Target, UPF0102 protein BGP75_09550 from Oceanospirillales: MSRQHGNAIEQQALDYLSRQGLKLVTRNFNTKMGEIDLIMQDGKTLVFVEVRYRKSPLFGNSAESVTWRKQKKLTLTAEFFLQRNSQMQNYPCRFDVIACSPGKNTADINWIKNAFQP

Starting nanobody, numbered sequentially along the chain: EVQLVESGGGLVQPGGSLRLSCAASGRTFSRFSMGWFRQAPGQEREFVALIMRDGDIIDYSDSAKGRFTISRDNAKNTVYLQMNSLKPEDTGVYFCAAVTLLPGRSRYWGQGTQVTVSS

All structures and binding outcomes here are computed predictions, not laboratory measurements.

## Variant 1: T100Y and R107L

Together, T100Y and R107L are predicted to weaken affinity sharply. In the binder's CDR3, T100 only grazes target E79, while R107 rests against target L82 and Q89 and hydrogen-bonds to the backbone of Q89 and Y91. The variant has no reliably modelled pose, and the effects of the two swaps cannot be separated. The starting design remains the incumbent.

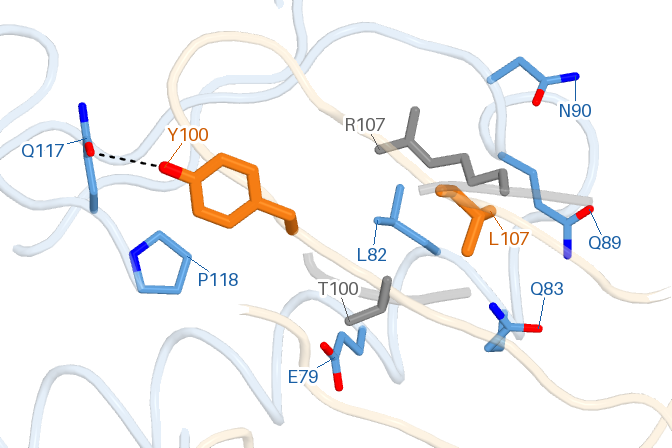
R107L and T100Y near target E79, L82, Q89 and P118, with old side chains gray, new ones orange and target residues blue. Only one of the repeated predictions is pictured each time, with dashes for its possible hydrogen bonds; the text follows the consensus of the predictions, so the two can differ.

## Variant 2: I58T

Against the incumbent, I58T is predicted to give a better binder. Neither isoleucine nor the smaller, polar threonine at this CDR2 position touches the target consistently. Binder D54 gains a contact with target L76, so the effect may be indirect, but the contacts offer no clear cause. The swap is kept.

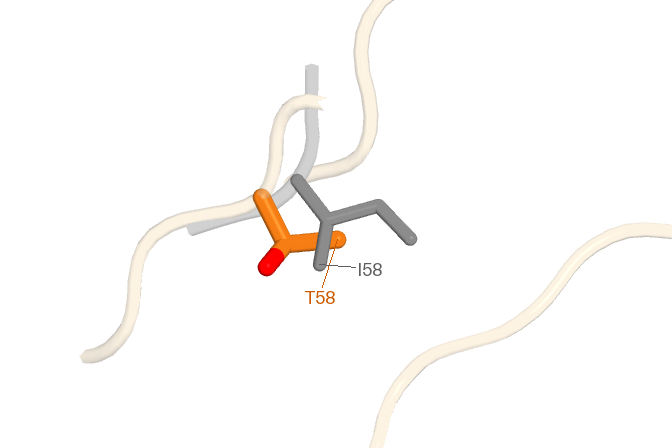
I58T, with no target residue close enough to draw.

## Variant 3: R105L

Predicted binding after R105L is better than the incumbent's. The swap removes a positive charge from CDR3, yet neither side chain makes steady contact with the target, and binder R107 stops packing against target Q89. The contacts leave the gain unexplained. L105 is carried forward.

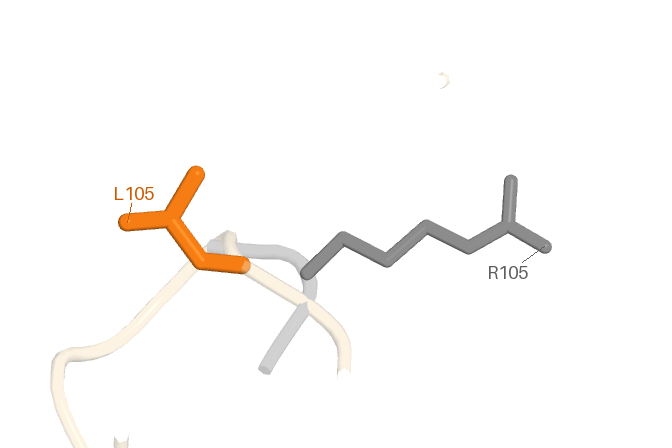
R105L, with no target residue near enough to appear.

## Variant 4: P103G and R107F

The variant carrying P103G and R107F is predicted to associate more readily than the incumbent. In CDR3, proline's packing against target P118 gives way to a backbone-to-backbone hydrogen bond from glycine, which is more flexible and has the amide hydrogen that proline lacks. F107 exchanges arginine's hydrogen bonds to the target's Q89 and Y91 backbone for packing on L82, S86 and Q89.

Binder L105 now reaches target Q89, while binder V99 loses target E79, L82 and Q89. Either swap could account for the gain, and both enter the incumbent.

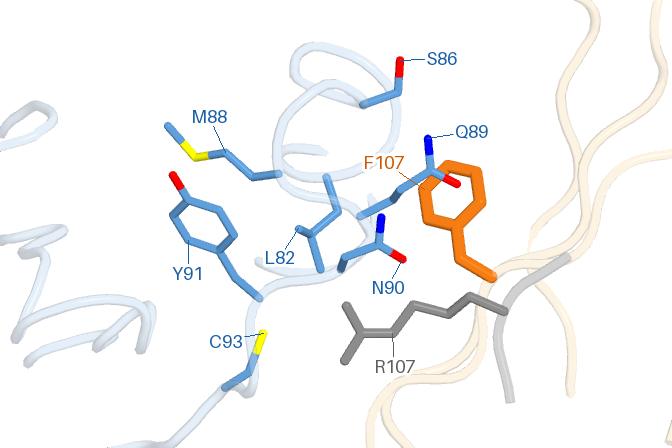
R107F beside target L82, S86, Q89 and Y91.

## Variant 5: D54N and F107R

Combining D54N with F107R lowers predicted affinity. In CDR2, N54 loses aspartate's salt bridge to target K72 and only brushes L76. The restored R107 hydrogen-bonds to target Q83 and the L82 backbone, but retains only Q89 of the ring's three packing partners. Binder L102 and L105 also lose target P118 and Q89, respectively. Neither swap is kept.

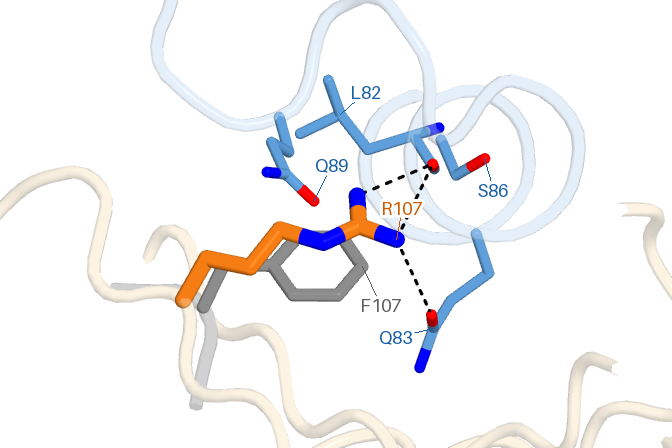
F107R with target L82, Q83, S86 and Q89.

## Variant 6: D54N

On its own, D54N is predicted to leave the binder about as good as the incumbent. The salt bridge to target K72 disappears again, along with most of the L76 contact, so both seem dispensable. This points to F107R as the likely liability in variant 5, and suggests that an aromatic ring suits the surface around target L82 better than arginine. D54 stays.

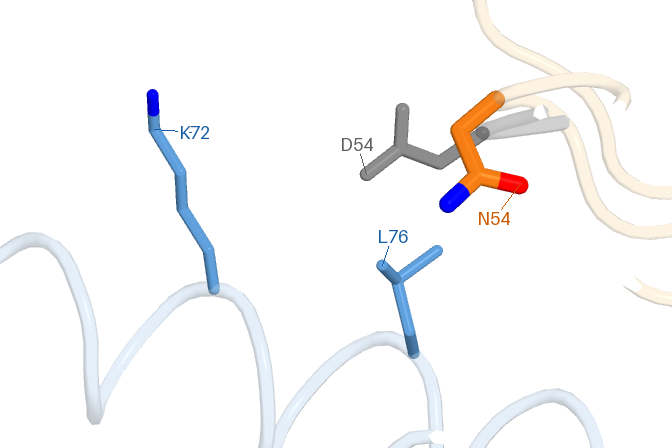
D54N next to target K72 and L76.

## Variant 7: M52I and F107Q

Modelled binding after M52I and F107Q is worse than the incumbent's. In CDR2, the shorter, branched I52 keeps methionine's contacts with target M33, L76 and F80 but misses E79. Q107 still packs on target Q89 and hydrogen-bonds to the N90 backbone, but gives up L82 and S86. Reduced packing at either position could be responsible, and both swaps are dropped.

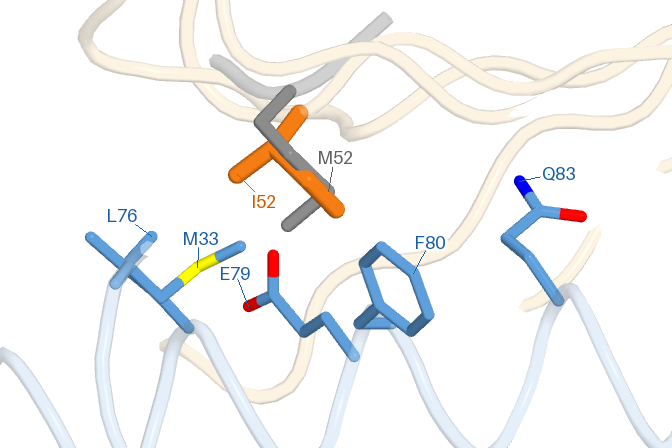
M52I among target M33, L76, E79 and F80.

## Variant 8: V99K

The V99K variant is predicted to associate far less readily than the incumbent. In CDR3, lysine keeps valine's contact with target Q83 and adds L82 and a hydrogen bond to the Q89 backbone. However, binder G35 loses its backbone hydrogen bond to target Q83, binder F37 loses Q83, and binder L105 loses Q89. A long, charged side chain probably fits poorly here and displaces its neighbours. V99 is retained.

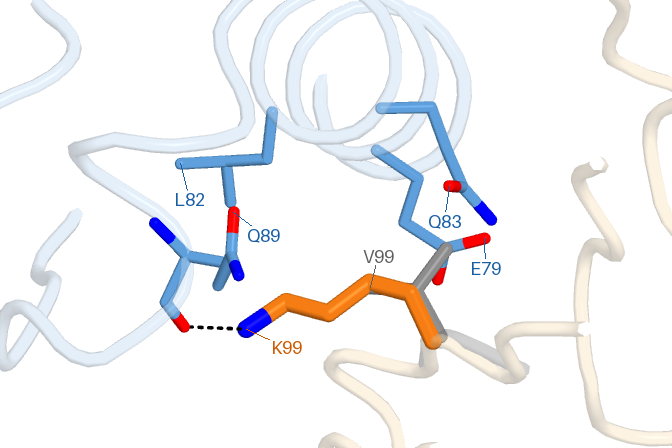
V99K near target E79, L82, Q83 and Q89.

## Variant 9: L101H

L101H greatly weakens predicted affinity. This CDR3 leucine lies against target A78, E79, L82, C93 and F95, a largely nonpolar site between helix and strand, and makes a backbone hydrogen bond with E79. Histidine touches only target T75 and P118, and binder L102, G103 and L105 lose contacts too. The polar ring apparently cannot occupy the site, which unsettles the loop. The incumbent stands.

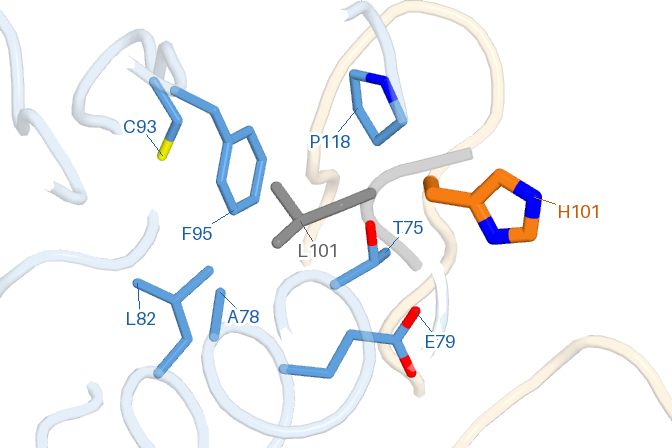
L101H with target T75, A78, E79, L82, C93, F95 and P118.

## Variant 10: M52F

Against the incumbent, M52F is predicted to make a much poorer binder. Methionine spans target M33, L76, E79 and F80, whereas phenylalanine keeps only L76 and turns toward K72. Binder G35, F37 and L50 lose target Q83, S86 and R84, respectively. The site seems to need a flexible, unbranched chain, since hydrophobicity alone does not preserve the fit. M52 remains.

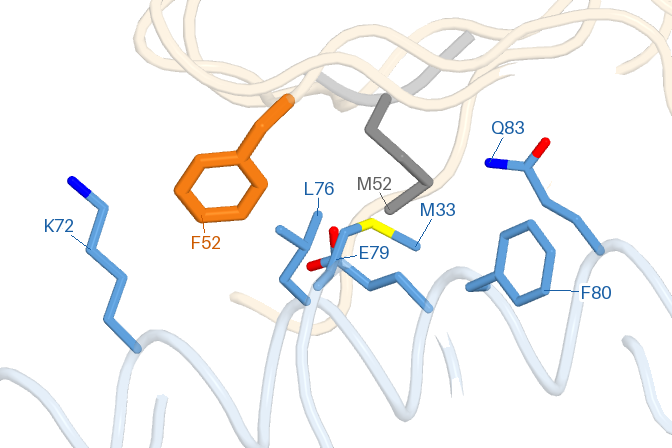
M52F alongside target M33, K72, L76, E79 and F80.

## Variant 11: D54Y

Expected binding after D54Y is on par with the incumbent's. Tyrosine replaces the salt bridge to target K72 with a hydrogen bond and packs on both K72 and L76. Together with D54N, this suggests that the position needs neither a charge nor a small side chain. The swap is not adopted.

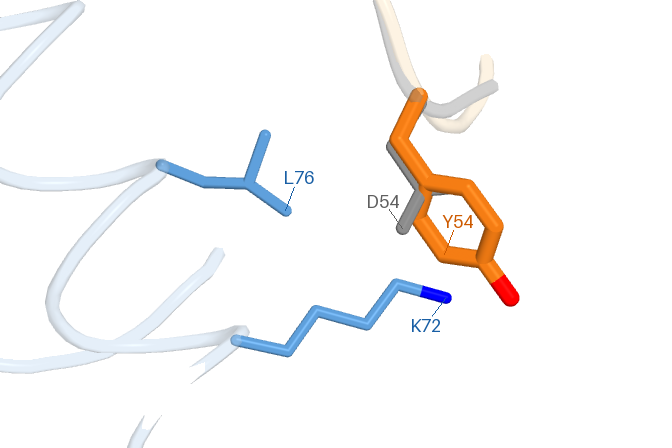
D54Y facing target K72 and L76.

## Variant 12: L105F

The L105F variant is predicted to associate about as readily as the incumbent. L105 by now packs on target Q89 and C93, and phenylalanine keeps both while adding L82. Binder F107 loses L82 in turn, so the larger ring may simply take over its neighbour's contact. Leucine stays.

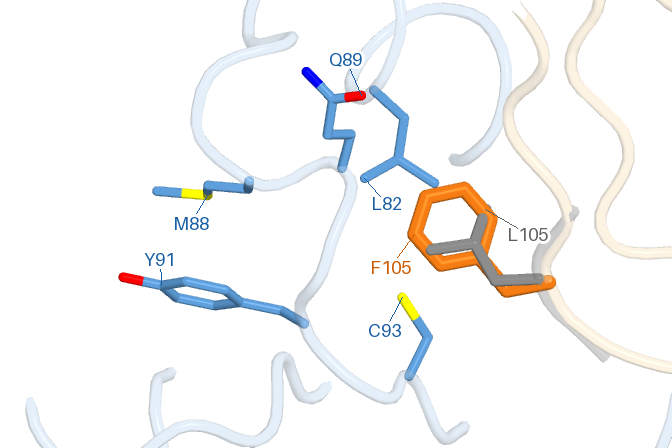
L105F near target L82, Q89 and C93.

## Variant 13: I57V

I57V leaves predicted affinity essentially as it is. This CDR2 isoleucine touches K32 and M33 in a target loop, and valine, one carbon smaller, holds only M33. The K32 contact therefore appears to contribute little. The incumbent keeps I57.

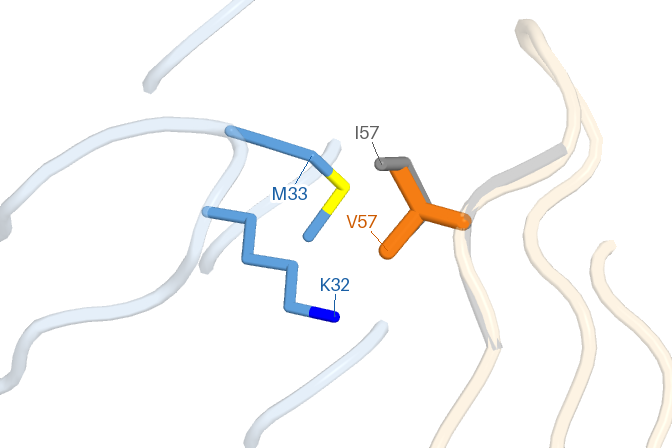
I57V beside target K32 and M33.

## Variant 14: D59L

Relative to the incumbent, D59L is predicted to yield a far weaker binder. Leucine preserves this CDR2 position's packing on target F80 but cannot form aspartate's salt bridge with R84. Binder L50 also loses target R84, and binder G35 and F37 lose target Q83 and S86. The charge pair likely secures this end of the target helix. The swap is discarded.

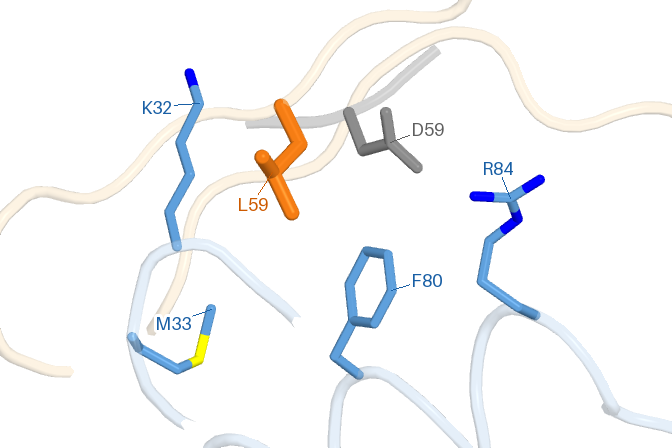
D59L with target K32, M33, F80 and R84.

## Variant 15: L101N

Computed binding after L101N is much worse than the incumbent's. Asparagine is close to leucine in size, yet loses its packing and backbone hydrogen bond, making only marginal contact with target E79 and P118. Binder L102, G103 and L105 lose the same contacts as with histidine. Both results suggest that the site disfavors polar side chains. L101 is retained.

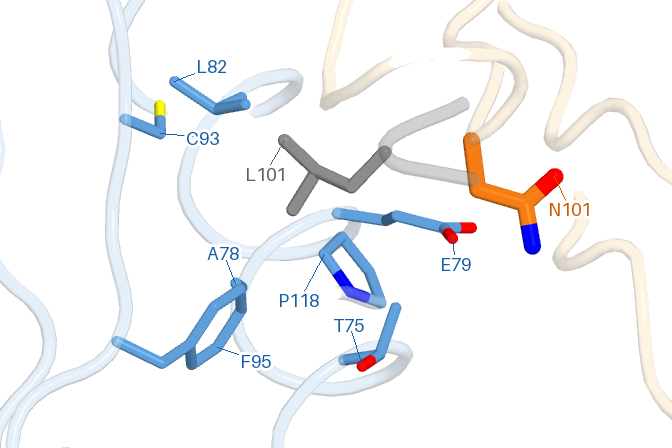
L101N near target A78, E79, L82, C93, F95 and P118.

## Variant 16: R53K and D54P

The variant with R53K and D54P is predicted to associate less readily than the incumbent. In CDR2, K53 keeps arginine's salt bridge to target E79 and its contact with L76, but no longer packs on E79. P54 loses target K72 and L76. Since D54N tolerates a similar loss, the cause may be lysine's reduced packing or proline's backbone constraint, neither tested alone. Both swaps are set aside.

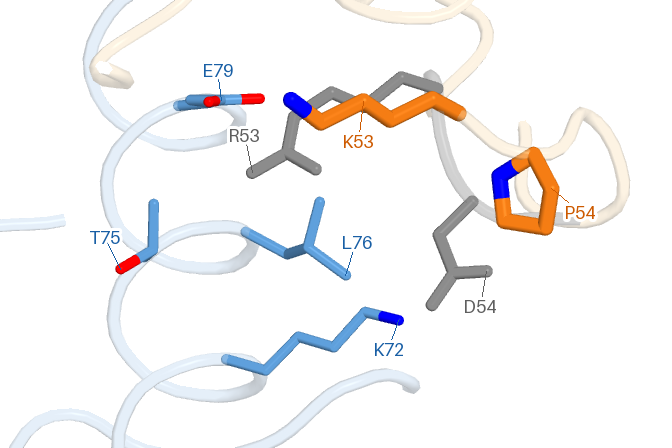
R53K and D54P with target K72, T75, L76 and E79.

## The final design

The best design is variant 4, which carries I58T, P103G, R105L and R107F. It is predicted to bind far better than the starting design, with a confidently modelled interface.

Final sequence: EVQLVESGGGLVQPGGSLRLSCAASGRTFSRFSMGWFRQAPGQEREFVALIMRDGDITDYSDSAKGRFTISRDNAKNTVYLQMNSLKPEDTGVYFCAAVTLLGGLSFYWGQGTQVTVSS

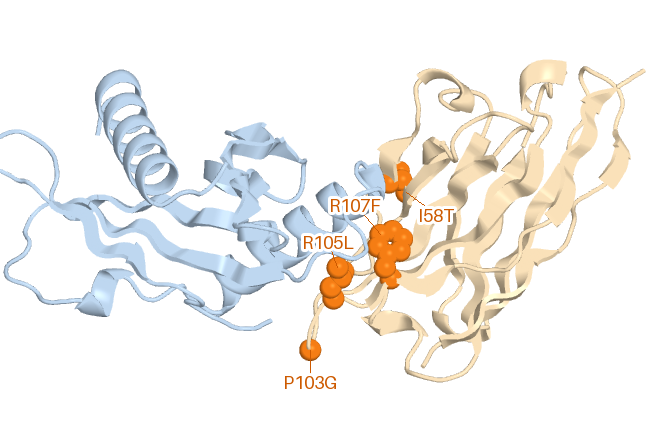
The whole final complex, with the target pale blue, the binder pale orange and side chains that differ from the start as orange spheres.

## What the target favors

The predictions favor a binder that covers the target helix from L76 to R84 and the adjoining strand and loops. Four binder positions appear to carry the interface: a nonpolar leucine at 101 against target A78, L82, C93 and F95; a flexible methionine at 52 against target M33, L76, E79 and F80; an acidic residue at 59 paired with target R84; and a compact valine at 99 beside target Q83.

The modelled interface also favors phenylalanine at binder position 107, against target L82, S86 and Q89, accompanied by G103 and by leucine or phenylalanine at 105. T58 helps for reasons that remain unclear. Binder S33 and R53 engage target E79, and framework residues F37, F47 and W109 cover target Q83, R84, S86 and Q89, though none of these is tested alone. Binder position 54 accepts aspartate, asparagine or tyrosine, and 57 accepts isoleucine or valine.

The predictions argue against polar side chains at binder position 101, phenylalanine at 52, lysine at 99, loss of the acid at 59 and, probably, a return to arginine at 107. Extra contacts at one position do not appear to help when neighbouring residues lose theirs.